Reshaping a minibinder for a distal tail protein

The target, a distal tail protein: MKSKFVFSGQSSDDYCLTIEYMPSYSTAKKNIDTYSVPGRSGALIFDTGTFGNVTQSYEVWLKAPSGMNTHKTAREIANWLLGQKGYQRLEDTYDPEVYRKAYFSGPVDVENWFGKYGRCKLDFTCMPQRWLKSGEFRQDMASSGTLYNNWQPALPLIEISGTGSCMIRVGRHLVGVSDIPGDGLVIDCETQNAYSGETNCNDLIILDGGFPVLDNGENKITILLGDVATLKITPRWWCI

The starting binder, 69 residues long: QKKFTSKNKSSKKGAWALFKAIIAFRRALRQNGDNDEDREKAREKIVEKLEKKGNKKVAKKFEAIAEEL

The site lies mostly on strands of the target. Its Met167, Leu174, Ile206 and Leu225 offer hydrophobic surface, Gly176 leaves room for a side chain to approach the backbone, and Arg169 and Asp208 add opposite charges. The binder meets it mainly through its first helix, with some help from the third.

All structures and outcomes here come from computer prediction, and none has been measured. Each variant is made from the best design so far, called the parent, and compared with it.

What does A15F/I22V/I23A do in the first helix?

Prediction: The variant scores above the starting design. Where Ala15 only grazes the target, Phe15 spreads over its Ser165, Cys166, Gly176, Val177, Ser178 and Leu225. The binder shifts, and its Val22 and Phe19 both reach target Leu174. The ring plausibly covers surface that alanine leaves bare, though no swap can be credited alone. All three carry forward in the new parent.

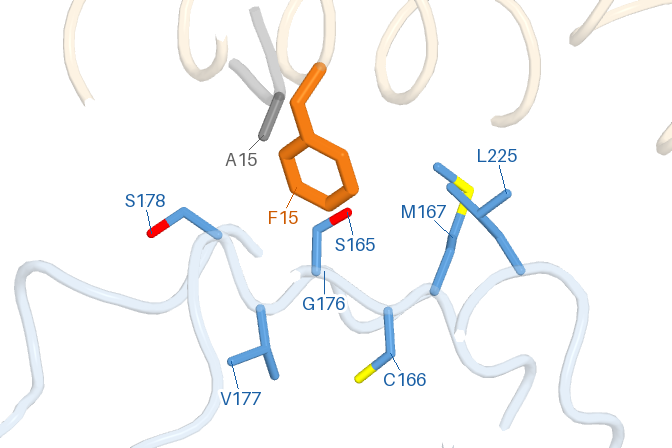
A15F, with the old side chain in gray, the new one in orange, and target residues including Cys166, Val177 and Leu225 in blue. In every panel, a dashed line is a polar contact in that particular model; the text follows the consensus of the predictions, so the two can differ.

How does L18E/F19L fare in the same helix?

Prediction: A large loss. In the parent, Leu18 and Phe19 both rest on target Met167, and Phe19 also covers the target's Leu174 to Gly176 and Ile206 to Asp208. The variant cannot be placed reliably, so its contacts are unknown. A charge beside methionine and the missing ring are both possible causes.

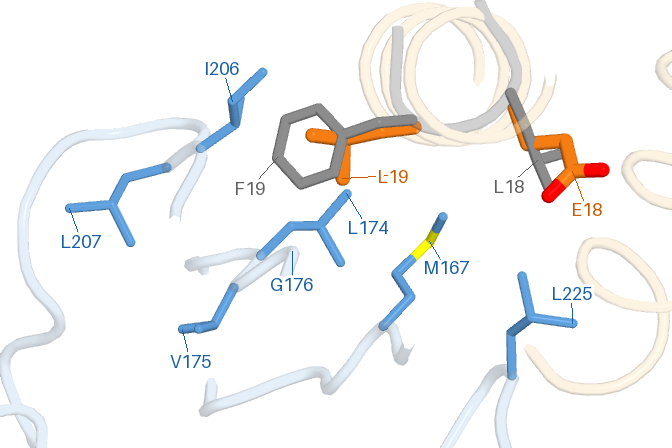
L18E/F19L beside target Met167, Leu174 and Ile206.

What about F19I/E68G?

Prediction: It scores far below the parent. Ile19 retains only target Met167 and Ile206, and the binder's Arg27 loses its salt bridge to target Asp208. Glu68, in the third helix, has little contact to give up, so the lost ring is the likelier cause, although glycine can also loosen a helix.

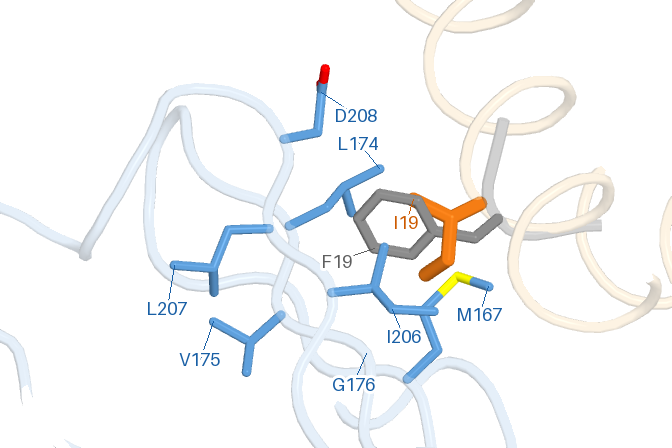
F19I with target Met167, Gly176 and Ile206.

Where does F4L/W16R/R26D lead?

Prediction: To a loss. The binder's loop residue 4 lets go of target Leu204, and Arg16 keeps target Ile206 but not Ser178. Asp26 forms a salt bridge with target Arg169, replacing Arg26's hydrogen bonds to the target backbone at Gly171 and His173. The new charge pair apparently cannot offset the combined losses.

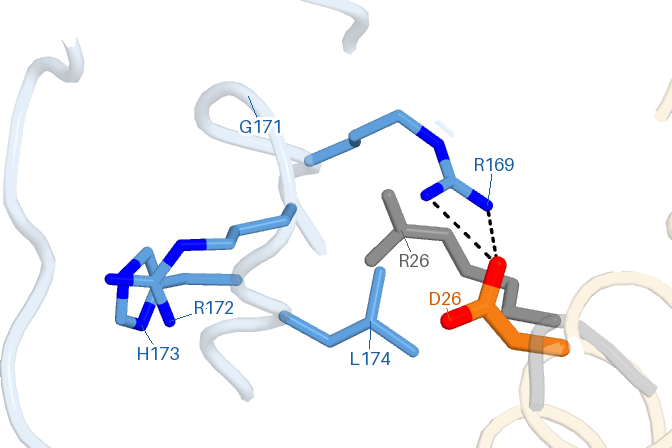
R26D near target Arg169, Gly171 and His173.

How does Q1L/N8H/F19V compare?

Prediction: It underperforms the parent in silico. Binder residue 1 stays off the interface and His8 picks up target Asp179, but Val19 touches only target Ile206. Valine is probably too short to span the strands as phenylalanine does.

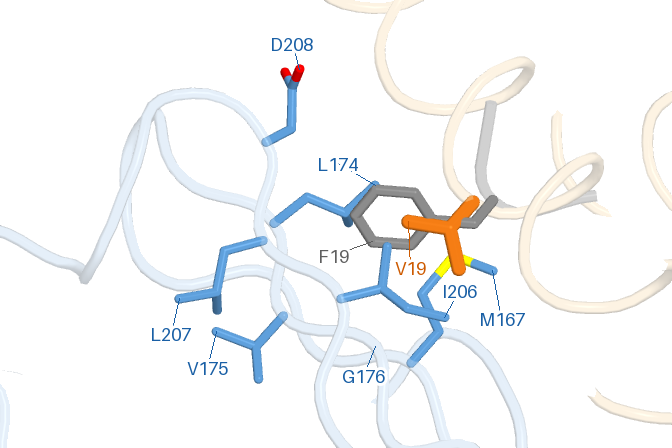
F19V with target Met167, Leu174 and Ile206.

What happens with F19M/R26S?

Prediction: The variant falls far below the parent. Met19 covers much of the ring's footprint but misses target Leu207 and Asp208. Ser26 makes no lasting contact, giving up target Arg169 and the backbone hydrogen bonds. Either swap, or both, could account for the drop.

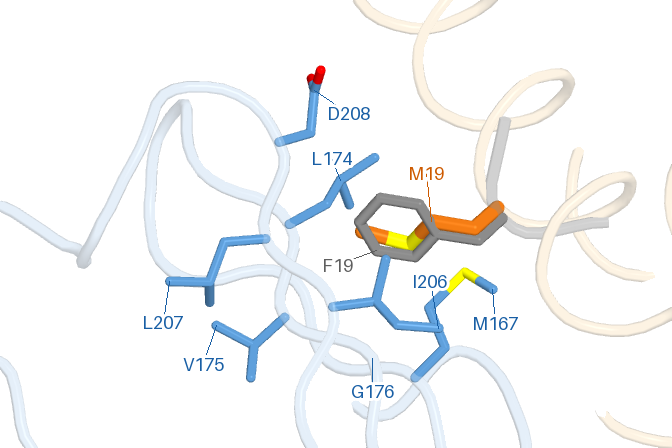
F19M among target Met167, Ile206, Leu207 and Asp208.

And with Q1R/V22F/R27K?

Prediction: The loss is large. Binder residue 1 remains out of contact, Phe22 trades target Leu174 for Leu224, and Lys27 does not keep the salt bridge to target Asp208. The binder's Phe19 also slips off target Val175, suggesting that a bulky residue at 22 disturbs how the helix sits.

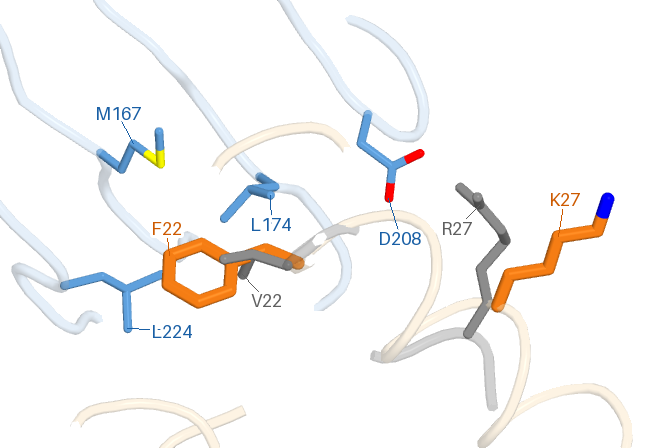
V22F/R27K with target Met167, Leu174, Asp208 and Leu224.

What is the effect of K12Q/F15L?

Prediction: It scores about level with the parent, which is retained. Gln12 touches target Ser178 just as lysine does. Leu15 keeps only target Ser165 and Ser178, so the ring's wider reach appears dispensable, at least in this pairing.

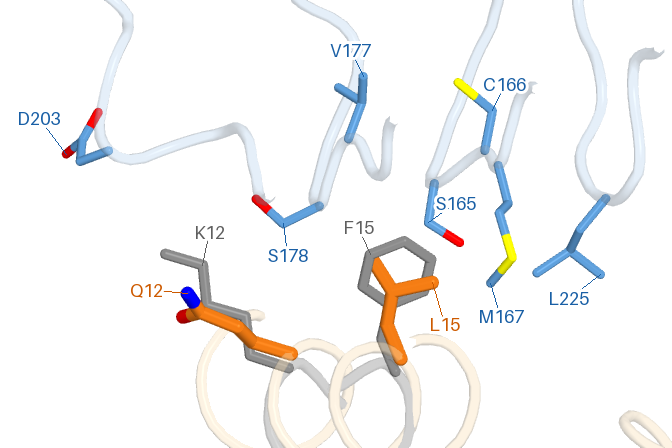
K12Q/F15L near target Ser165, Ser178 and Leu225.

What does F4Y/F19M bring?

Prediction: A large loss against the parent. In the binder's loop, Tyr4 does not keep phenylalanine's contact with target Leu204. Met19 still rests on target Met167, Leu174, Gly176 and Ile206 but misses Val175, Leu207 and Asp208. Both variants with methionine at 19 fall steeply, which points to the missing ring, although neither tests that swap alone.

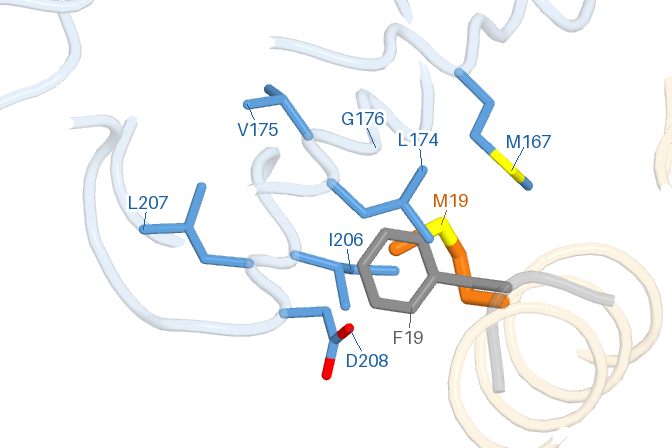
F19M with target Met167, Val175, Leu207 and Asp208.

How does F15V/A23K turn out?

Prediction: It scores below the parent. Val15 touches the same target residues as Leu15 does, so that narrower footprint alone does not explain the result. Lys23 lies against target Asp208, whose salt bridge passes from binder Arg27 to Arg26, while Arg26 loses its hydrogen bonds to the target backbone. This rearrangement may be the cost, or valine's poorer fit to a helix.

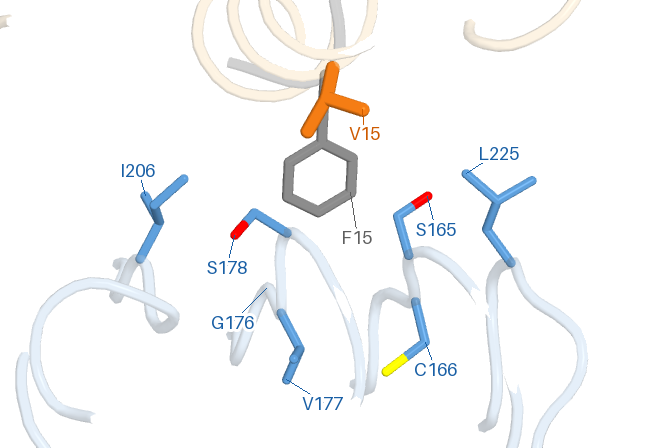
F15V near target Ser165, Cys166 and Ser178.

What comes of N8W/R26W/L69W?

Prediction: Little change, and the parent stays. Trp8 brushes target Ser165 and Leu225, Trp26 lies along target Arg169 and Gly171 to His173, and Trp69 keeps target Leu224 but loses Arg169. The binder shifts, adding a backbone hydrogen bond between its Ser6 and target Gly226. New contacts may compensate for Arg26's lost hydrogen bonds.

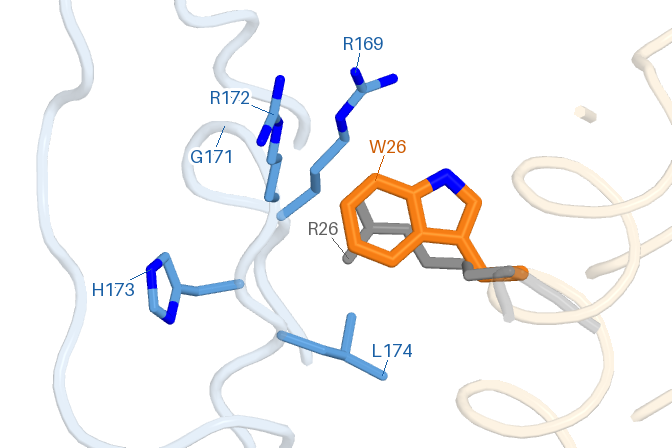
R26W beside target Arg169, Gly171, Arg172 and His173.

Where does Q1E/F19Y/I65N land?

Prediction: Below the parent. Tyr19 keeps most of phenylalanine's contacts and hydrogen bonds to the target backbone at Leu174 and Asp208, but loses target Val175. Asn65 moves from target Leu224 to Leu225, and Glu1 stays clear. Burying a hydroxyl may cost more than its bonds return, though a polar residue at binder position 65 could also contribute.

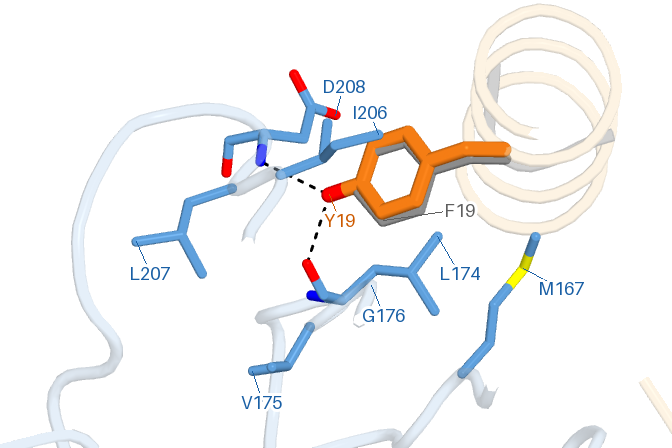
F19Y with target Leu174, Val175 and Asp208.

What does Q1S/W16F do?

Prediction: It outperforms the parent in silico. Binder residue 1 has no stable contact before or after, and Phe16 stays on target Ile206 while giving up Ser178. The smaller ring may sit more comfortably, but the contacts do not explain the gain. Both swaps carry forward in the new parent.

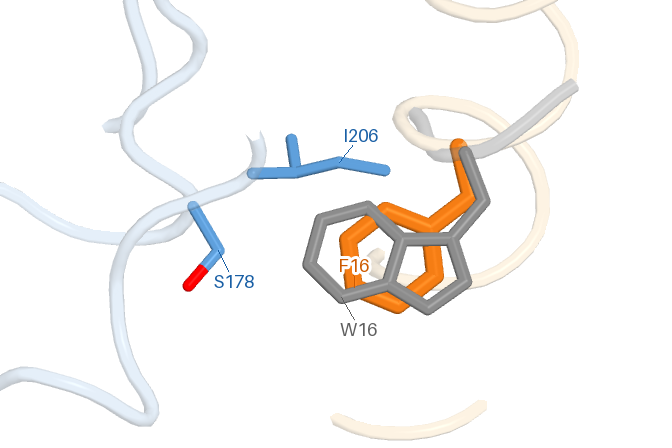
W16F beside target Ser178 and Ile206.

How does K2V/K9R/R27N fare?

Prediction: It is roughly even with the parent and is not kept. Binder positions 2 and 9 remain off the interface. Asn27 gives up the salt bridge to target Asp208, which suggests that this bridge is dispensable and is not the main reason for the earlier losses.

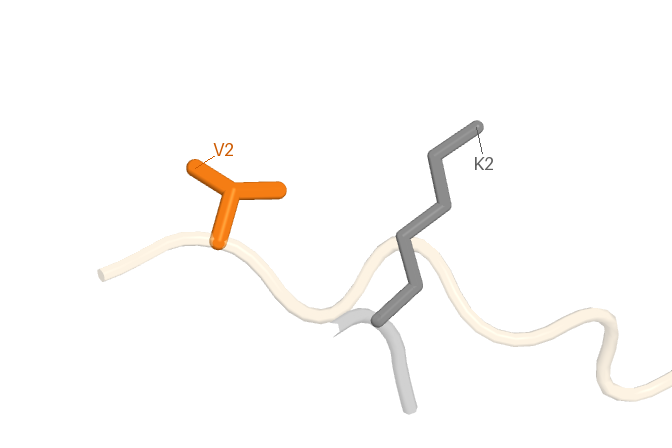
K2V, with the old binder laid onto the new pose and no target residue near enough to draw.

What about R26D/D34L?

Prediction: A loss. The binder's loop residue 34 has no lasting contact in either form. Asp26 again pairs with target Arg169 at the expense of the backbone hydrogen bonds, binder Val22 leaves target Leu174, and binder Arg30 now sits near the like charge of target Arg169. Reaching the target's Gly171 and His173, as arginine and tryptophan do, seems to matter more than matching charge.

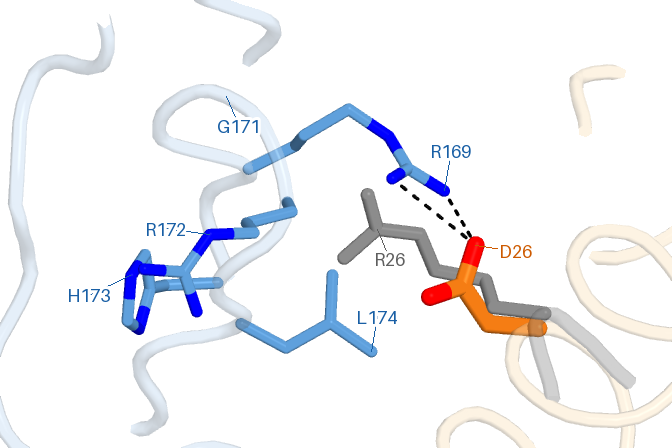
R26D with target Arg169, His173 and Leu174.

The best design overall carries Q1S/A15F/W16F/I22V/I23A, scores above the start and has a confidently predicted interface: SKKFTSKNKSSKKGFFALFKAVAAFRRALRQNGDNDEDREKAREKIVEKLEKKGNKKVAKKFEAIAEEL

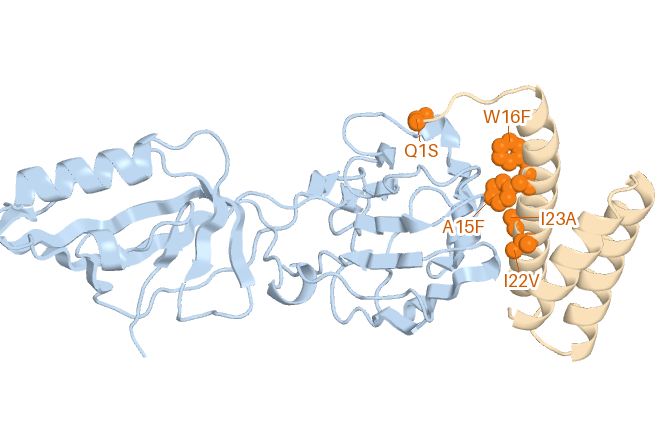
The final complex, with the target in pale blue, the binder in pale orange and side chains that differ from the start as orange spheres.

The predictions favor a helix that lays a hydrophobic face across the target's strands, centered on binder Phe19. That ring spans target Met167, Leu174 to Gly176 and Ile206 to Asp208, and every variant replacing it scores lower, although each also carries other swaps. Around it, the favored binder has phenylalanine at 15, where leucine seems tolerated, phenylalanine at 16 against target Ile206, leucine at 18 against target Met167, and compact residues at 22 and 23.

Binder position 26 appears to need a large side chain that reaches target Gly171 and His173, while the salt bridge from position 27 looks optional. The binder's Ile65 and Leu69 add hydrophobic contact with target Leu224. The changes to avoid, judging from the combinations that bring predicted losses, are aliphatic residues, methionine or tyrosine at 19, an acid at 18, bulk at 22 or 23, and a short side chain at 26, even one that offers a salt bridge.